Side-chain substitutions in a minibinder against a BrnT family toxin

The target is a bacterial BrnT family toxin: MRFEFDPAKDTSNLEKHGLSLSLASRLEWQDALVWVDSRFEYGECRMIALAPDTGILYFVAFVDRGTARRIISLRRANRREVKHYVQNDQSQNNDP

The starting minibinder is: QSKFEEYAEELAAAGKDVERIERSFDSILRRRGVPPEFPFNSKERIIYDEDALRFARSALNDPEASPDDIRFAIHLLAIKQLQ

This is the structural model for those sequences.
Amino acid sequence: MRFEFDPAKDTSNLEKHGLSLSLASRLEWQDALVWVDSRFEYGECRMIALAPDTGILYFVAFVDRGTARRIISLRRANRREVKHYVQNDQSQNNDP
Amino acid sequence: QSKFEEYAEELAAAGKDVERIERSFDSILRRRGVPPEFPFNSKERIIYDEDALRFARSALNDPEASPDDIRFAIHLLAIKQLQ
């Protein structure tokens, strides 16, 4: 999978979150939790992922275009999102 | 019968067999003229919720839907079938 992003969005993301969108290529996407973002700005399907890297969980907004994943924004997950990720993982891996 | 219902039934006929679902996925994309550039990923952890359902129904029944939207809609239906 190839990753891409708008340089202007990368600059904005660095200013807002202290993270480059290039970080997306290091995330463990095979362990990501993904869902459809119902907010609709452009006529493209925007997606949200919670994806880990080395014990840290990230929140990623993206759109898939052809064979590339276009990253829109990237930040560390907040406490509610970490809890959501853990609860989903437990329900799939450790059935109560 | 709508395209959404047609494809959902076709995928349902594959049961839970990942290889049969993958073949149906590829067949549907081929019939829609959509290049199968993203292979079906049976292990992708997608939350299939009402937003996913609304998107898939809208995209598959829309004659103006983009190839990327059609591909993703069929991917959602295939994932739903495995769950």
């Amino acid at each position: 999978m190839r990753f891409e992003f708008d340089p202007a969005k990368d600059t904005s993301n660095l200013e807002k979150h202290g993270l480059s969108l290039s970080l997306a290529s290091r995330l463990e996407w095979q362990d990501a939790l993904v869902w459809v973002d119902s907010r609709f700005e452009y006529g493209e399907c925007r997606m949200i992922a919670l994806a880990p890297d080395t014990g840290i969980l990230y929140f990623v907004a993206f759109v898939d275009r052809g064979t590339a994943r276009r990253i829109i924004s990237l930040r560390r997950a907040n406490r509610r999102e970490v809890k959501h990720y853990v609860q989903n993982d437990q329900s799939q891996n450790n059935d109560p | 019968q709508s395209k959404f219902e047609e494809y959902a039934e076709e995928l349902a006929a594959a049961g839970k067999d990942v290889e049969r679902i993958e073949r149906s996925f590829d067949s549907i994309l081929r019939r829609r003229g959509v290049p199968p550039e993203f292979p079906f990923n049976s292990k992708e952890r997608i939350i299939y919720d009402e937003d996913a359902l609304r998107f898939a129904r809208s995209a598959l029944n829309d004659p103006e839907a983009s190839p990327d939207d059609i591909r993703f809609a069929i991917h959602l239906l295939a994932i739903k079938q495995l769950q």

Nothing here is measured in an assay; every structure and every effect on binding is a model's prediction.

Is binding impaired by changing the starting binder's glutamate 44 to phenylalanine?

Result: Yes, predicted binding is impaired. Glu44 sits in a binder loop and grazes target Val34 and Arg69, while the variant cannot be placed reliably on the target. An acid probably suits the neighborhood of an arginine better than a bulky ring does. The starting design remains the reference, the best design so far, on which each new variant is built.

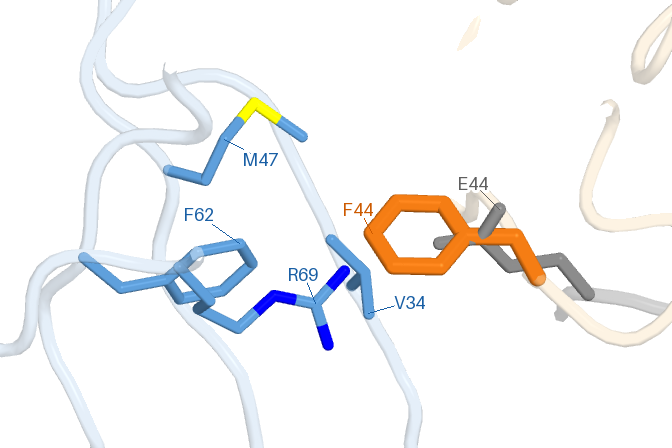
Glutamate 44 to phenylalanine near target Val34 and Arg69, with the old side chain gray, the new one orange and target residues blue. Dashes in these pictures mark polar contacts in a single prediction; the discussion ignores those that don't recur across predictions.

Will changing isoleucine 47 to tryptophan let the binder engage the target more strongly?

Result: No, less strongly, by prediction. In the reference, this loop residue rests against target Leu33 and Trp35 and shares a backbone hydrogen bond with target Val34. The variant has no dependable bound structure, perhaps because the larger ring keeps the two backbones apart. Ile47 stays.

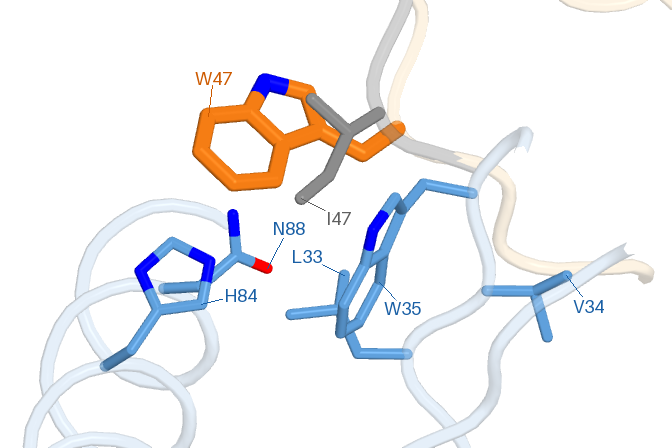
Isoleucine 47 to tryptophan, beside target Leu33, Val34 and Trp35.

How would glutamate 37 to glutamine change the binder's engagement with the target?

Result: It leaves modelled engagement about the same. Loop residue Glu37 leans on target Thr67, whereas glutamine only brushes Thr67 and neighboring Gly66. Elsewhere, binder Asp51 gains a hydrogen bond to target Ser38. The charge at position 37 seems to matter little, and the reference is unchanged.

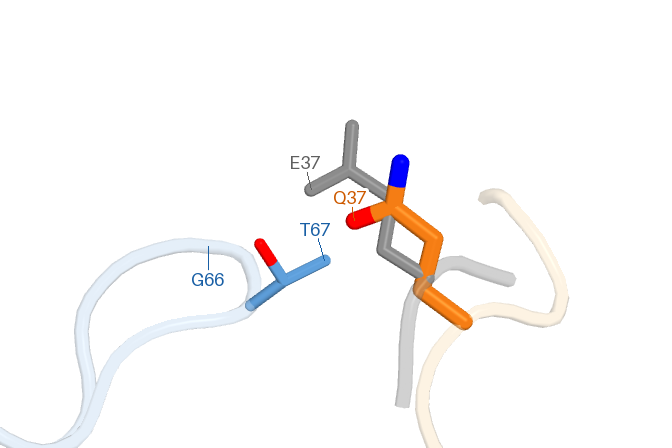
Glutamate 37 to glutamine, beside target Gly66 and Thr67.

What does phenylalanine 72 to glutamine do to the binder's affinity for the target?

Result: It raises predicted affinity greatly, and this variant becomes the reference. From the binder's fourth helix, Phe72 touches target Val36, Cys45 and Met47, and glutamine keeps the last two. Binder Asp51 and Leu76 now meet Val36 instead, and binder Asp69 gains a hydrogen bond to the backbone of Cys45. A slimmer, more flexible side chain may let its neighbors settle closer to the target.

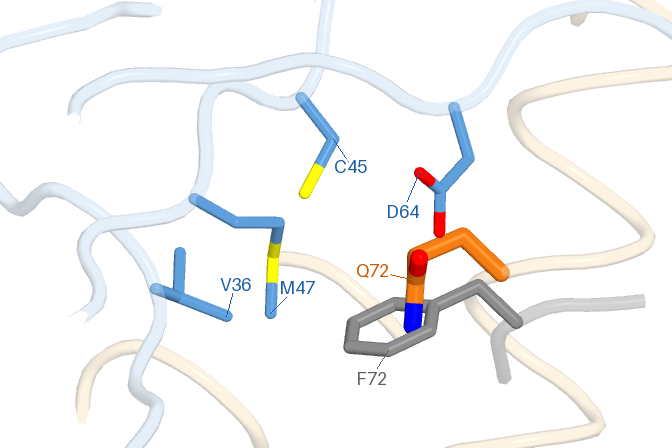
Phenylalanine 72 to glutamine, among target Val36, Cys45 and Met47.

In which direction do glutamate 37 to aspartate and phenylalanine 55 to lysine together push binding?

Result: Sharply downward, in the prediction. In the reference, loop residue Glu37 lies against target Gly66 and Thr67, and Phe55, in the third helix, against target Cys45. The variant yields no trustworthy complex. Putting a charge at a hydrophobic contact is a plausible cause, though this pair cannot separate the two effects. Neither substitution is kept.

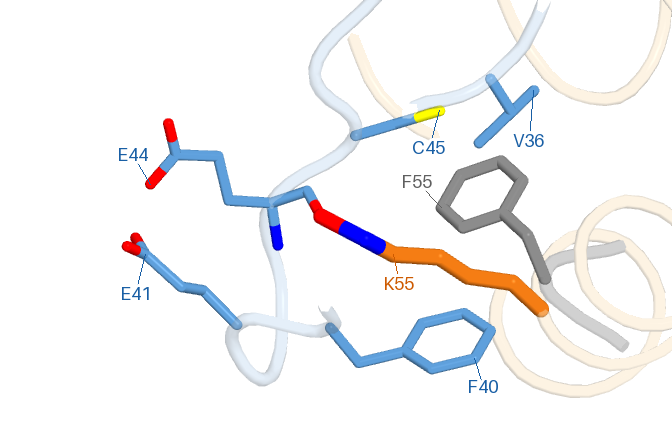
Phenylalanine 55 to lysine, near target Phe40, Glu44 and Cys45.

Is the variant with aspartate 68 to tryptophan and aspartate 69 to arginine predicted to be the better binder here?

Result: No, it is predicted to be far worse, and the reference stands. Both aspartates belong to the fourth helix. Asp68 contacts target Arg65 and hydrogen bonds to the target backbone at Gly66, while Asp69 bonds to it at Cys45. The variant's placement is uncertain, but added bulk, altered charge and lost hydrogen bonds could all contribute.

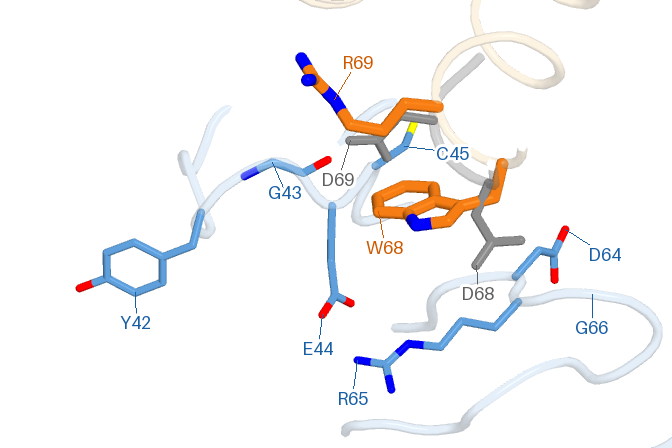
Aspartate 68 to tryptophan and aspartate 69 to arginine, near target Cys45, Arg65 and Gly66.

Is binding impaired by combining glutamate 37 to aspartate with phenylalanine 38 to arginine?

Result: Not at all; predicted binding is enhanced, and both loop substitutions enter the reference. Asp37 keeps the contacts with target Gly66 and Thr67. Where Phe38 lies against target Asp64, Thr67 and Ala68, Arg38 forms a salt bridge with Asp64, although it also approaches the positive target Arg69. The new charge pair may outweigh that repulsion, but the gain belongs to the two substitutions jointly.

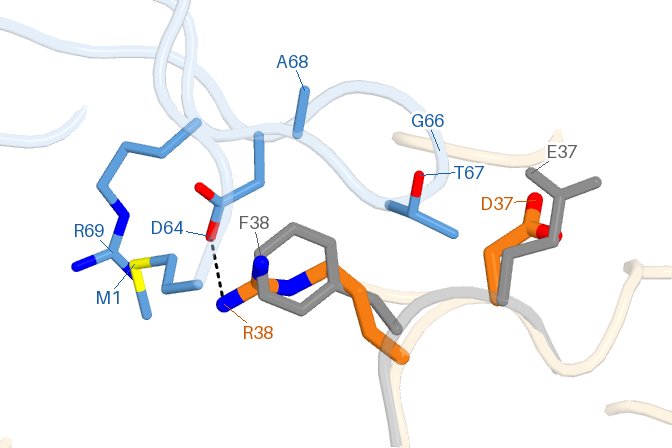
Phenylalanine 38 to arginine and glutamate 37 to aspartate, near target Asp64, Thr67 and Arg69.

Will aspartate 68 to tyrosine let the binder engage the target more strongly?

Result: No, it is expected to engage less strongly. Tyrosine still touches target Arg65 and Gly66, but it lacks aspartate's hydrogen bond to the Gly66 backbone. A new contact between binder Arg38 and target Thr67 apparently does not compensate. The small hydrogen bond acceptor seems the better fit, and Asp68 stays.

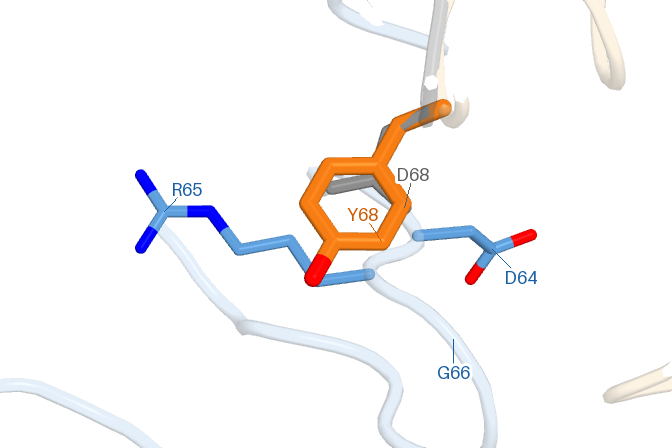
Aspartate 68 to tyrosine, beside target Arg65 and Gly66.

How would aspartate 69 to asparagine change the binder's engagement with the target?

Result: It strengthens computed engagement, and the variant becomes the reference. This helix position's hydrogen bond moves along the target backbone from Cys45 to Gly43. Asparagine is about the size of aspartate, but it is neutral and can donate hydrogen bonds, which may suit a target loop that carries the acidic Glu44.

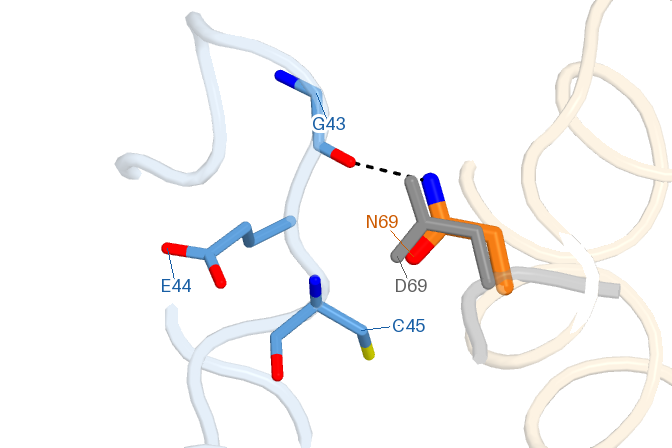
Aspartate 69 to asparagine, beside target Gly43, Glu44 and Cys45.

What does aspartate 51 to asparagine do to the binder's affinity for the target?

Result: Nothing meaningful; predicted affinity holds steady. From the third helix, either side chain rests against target Val36 and Ser38. The same acid-to-amide exchange that helps at position 69 leaves these contacts as they are, suggesting that the charge is dispensable here. The reference keeps Asp51.

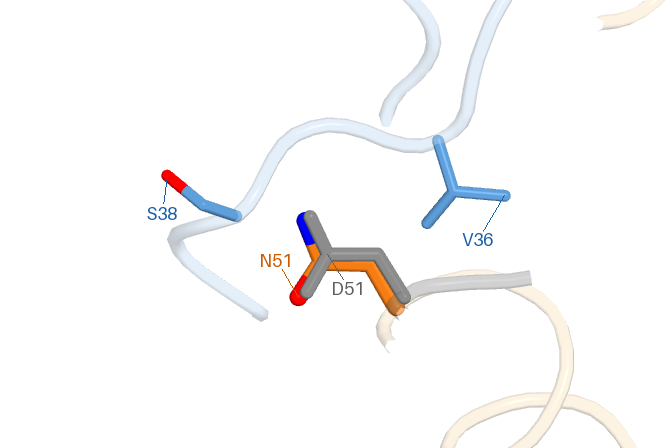
Aspartate 51 to asparagine, beside target Val36 and Ser38.

In which direction do arginine 45 to isoleucine and aspartate 51 to glutamate push binding?

Result: Downward, as modelled, so neither is kept. Loop residue Arg45 forms a salt bridge with target Asp89 and hydrogen bonds to target Asn88 and the backbone of target Asp31. Isoleucine loses these, retaining only the position's backbone bond to target Val34. Glu51 preserves the contacts with target Val36 and Ser38, so the missing arginine is the likelier cause, though it is not tested alone.

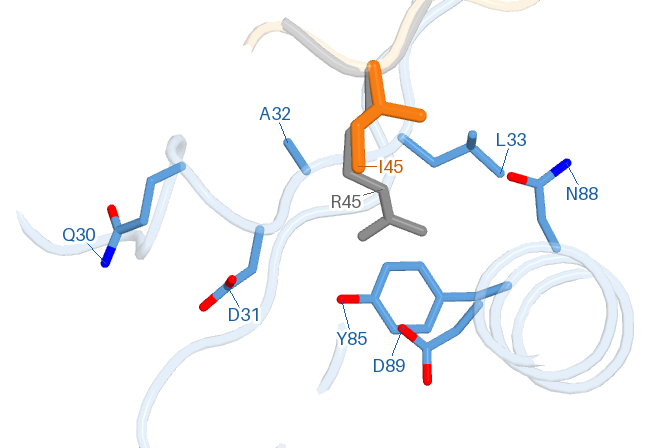
Arginine 45 to isoleucine, near target Asp31, Asn88 and Asp89.

Is the arginine 54 to lysine variant predicted to be the better binder here?

Result: No, it is predicted to be comparable. Arg54, in the third helix, only skims target Phe40, and lysine makes no lasting contact. A change that conserves charge at the edge of the interface probably has little to disturb. Arg54 stays.

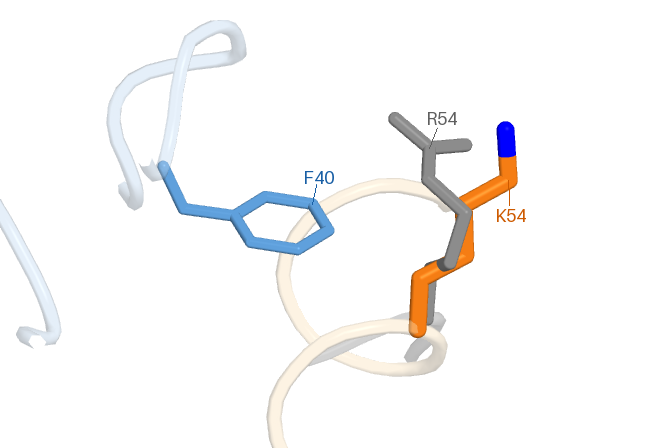
Arginine 54 to lysine, near target Phe40.

Is binding impaired by phenylalanine 55 to proline together with aspartate 68 to serine?

Result: Yes, predicted binding is severely impaired, and the reference stands. Phe55 lies against target Phe40 and Cys45, while Asp68 meets target Arg65 and bonds to the backbone of target Gly66. No convincing complex emerges for the variant. Proline removes the aromatic ring and may distort the third helix, and serine may be too short for the hydrogen bond; either could be responsible.

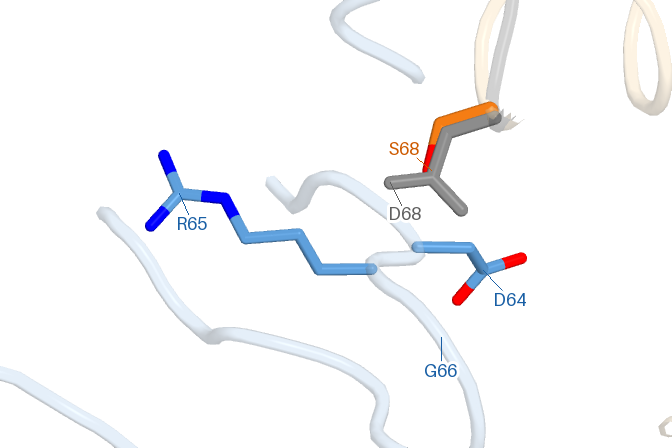
Aspartate 68 to serine near target Arg65 and Gly66, with the variant laid onto the reference's pose.

Will arginine 45 to proline and alanine 52 to serine let the binder engage the target more strongly?

Result: No, far less strongly, according to the model, and both are dropped. Proline keeps the backbone bond to target Val34 and touches target Ala32, but gives up arginine's links to target Asp31, Asn88 and Asp89. Binder Glu44 also ends up near another acid, target Asp64. Position 52, in the third helix, grazes target Val36 either way. The disturbed loop looks like the main cost, but serine may share in it.

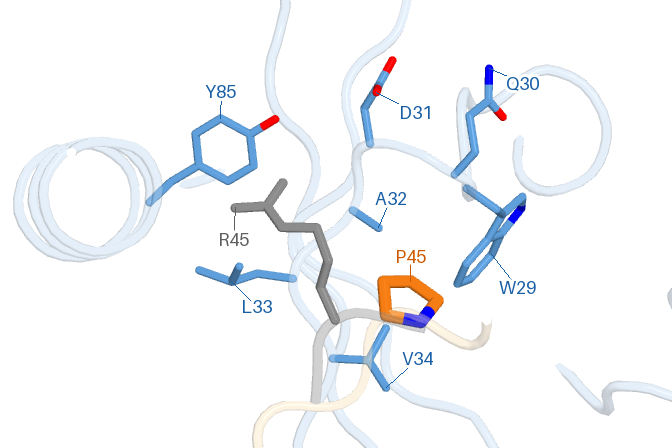
Arginine 45 to proline, near target Asp31, Ala32 and Val34.

How would glutamate 44 to proline change the binder's engagement with the target?

Result: It weakens predicted engagement. In the current reference, binder Glu44 forms a salt bridge with target Arg69, whereas proline only brushes target Trp29, Gln30, Ala32 and Val34. Binder Arg38 and Lys43 gain contacts with target Met1 and Gln30 respectively, and binder Arg45 adds a backbone bond to target Ala32. These gains seem not to repay the lost charge pair, and Glu44 stays.

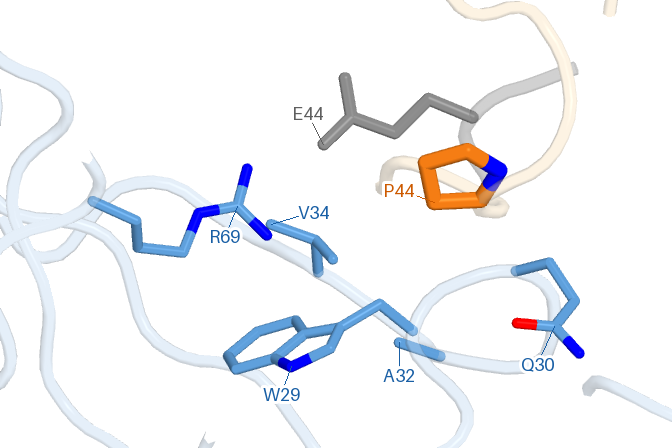
Glutamate 44 to proline, near target Gln30, Val34 and Arg69.

What does aspartate 51 to valine do to the binder's affinity for the target?

Result: It lowers computed affinity greatly, so Asp51 stays. Aspartate rests against target Val36 and Ser38, but the valine variant has no reliable bound position. Lost charge is an unlikely explanation, since asparagine is tolerated. Valine is nonpolar and branches close to the backbone, which may suit neither the helix nor the nearby target serine.

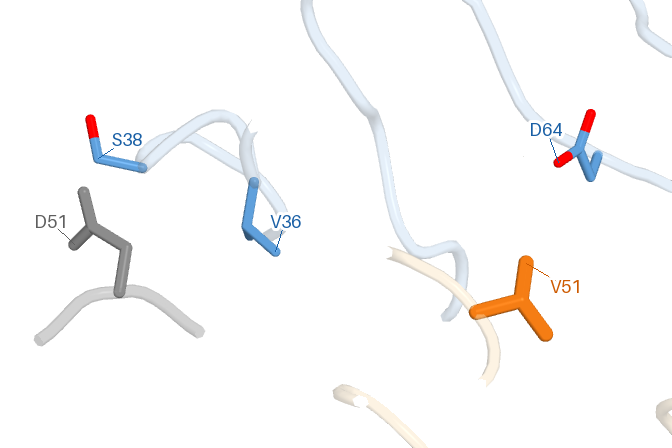
Aspartate 51 to valine near target Val36 and Ser38, with the variant laid onto the reference's pose.

In which direction does aspartate 51 to histidine push binding?

Result: Nowhere; predicted binding stays put, as does the reference. Histidine keeps the contacts with target Val36 and Ser38, although binder Ile46 loses touch with target Val34. Since this larger polar residue is accepted, shape or polarity probably matters more than size at position 51.

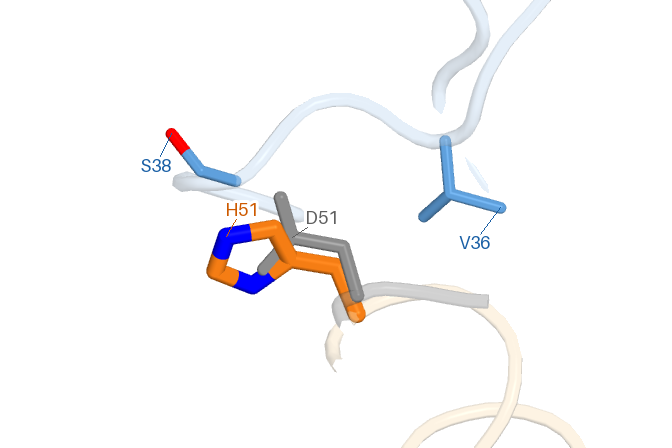
Aspartate 51 to histidine, beside target Val36 and Ser38.

Is the arginine 38 to aspartate variant predicted to be the better binder here?

Result: No, it is predicted to be much worse. In the current reference, Arg38 lies against target Asp64 and hydrogen bonds to the backbone of target Gly66. Aspartate loses both interactions and touches only target Thr67. It cannot donate hydrogen bonds from its side chain and is probably repelled by Asp64. Arg38 stays.

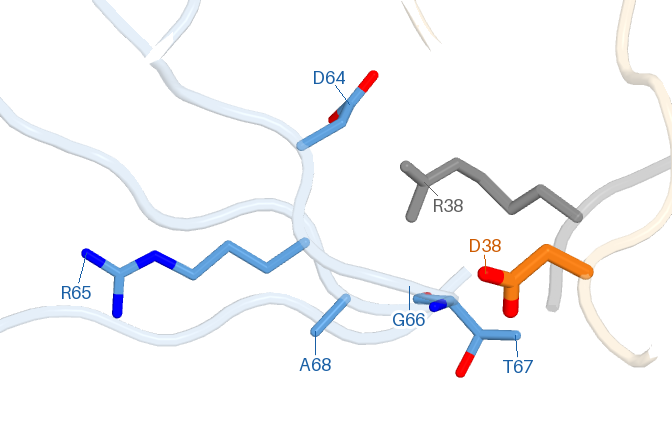
Arginine 38 to aspartate, near target Asp64, Gly66 and Thr67.

Is binding impaired by alanine 52 to valine?

Result: Yes, modelled binding is badly impaired, and Ala52 stays. Alanine scarcely reaches target Val36, while valine presses against it. Binder Asp51 and Leu76 both lose their contact with Val36, although binder Ile47 gains one with target His84. The extra bulk may act as a wedge, making its own contact at the expense of its neighbors'.

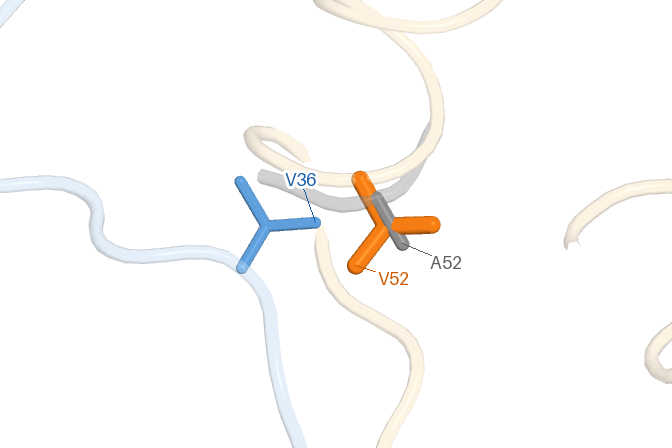
Alanine 52 to valine, beside target Val36.

The best design overall carries glutamate 37 to aspartate, phenylalanine 38 to arginine, aspartate 69 to asparagine and phenylalanine 72 to glutamine, and is predicted to bind far better than the start. Its sequence is: QSKFEEYAEELAAAGKDVERIERSFDSILRRRGVPPDRPFNSKERIIYDEDALRFARSALNDPEASPDNIRQAIHLLAIKQLQ

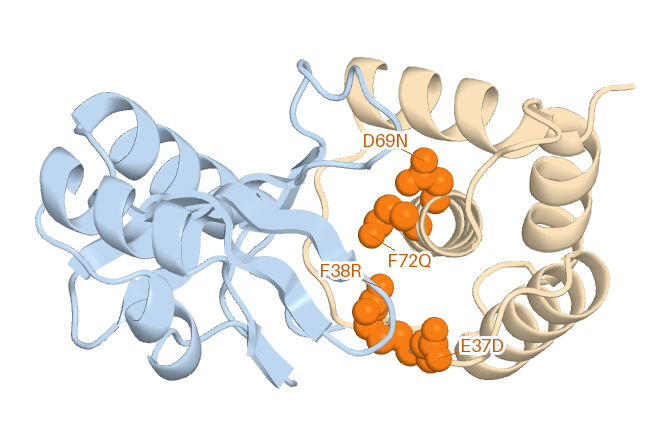
The whole final complex, with the target pale blue, the binder pale orange and the side chains that differ from the start as orange spheres.

So what does this target want from a binder? Along the target strand from Leu33 to Trp35, the predictions favor a loop that pairs its backbone with Val34 and lays binder Ile46 and Ile47 alongside. They also favor complementary charges on that loop: Arg38 by target Asp64, Glu44 by target Arg69, and Arg45 by target Asp89. Binder position 37 appears more forgiving.

On the binder's helices, the predictions favor Phe55 against target Phe40 and Cys45, and compact polar residues, Asp68 and Asn69, that hydrogen bond to the backbone of target loops. Around target Val36, fit seems to count for more than bulk, with a small Ala52, Leu76 in contact, and glutamine in place of phenylalanine at 72. Position 51 accepts aspartate, asparagine or histidine.

The predictions argue against large aromatic rings at binder positions 44, 47, 68 and 72, valine at 51 or 52, an acid at 38, and proline at 44. Replacing Arg45 or Phe55 also looks costly, though that evidence comes only from paired substitutions.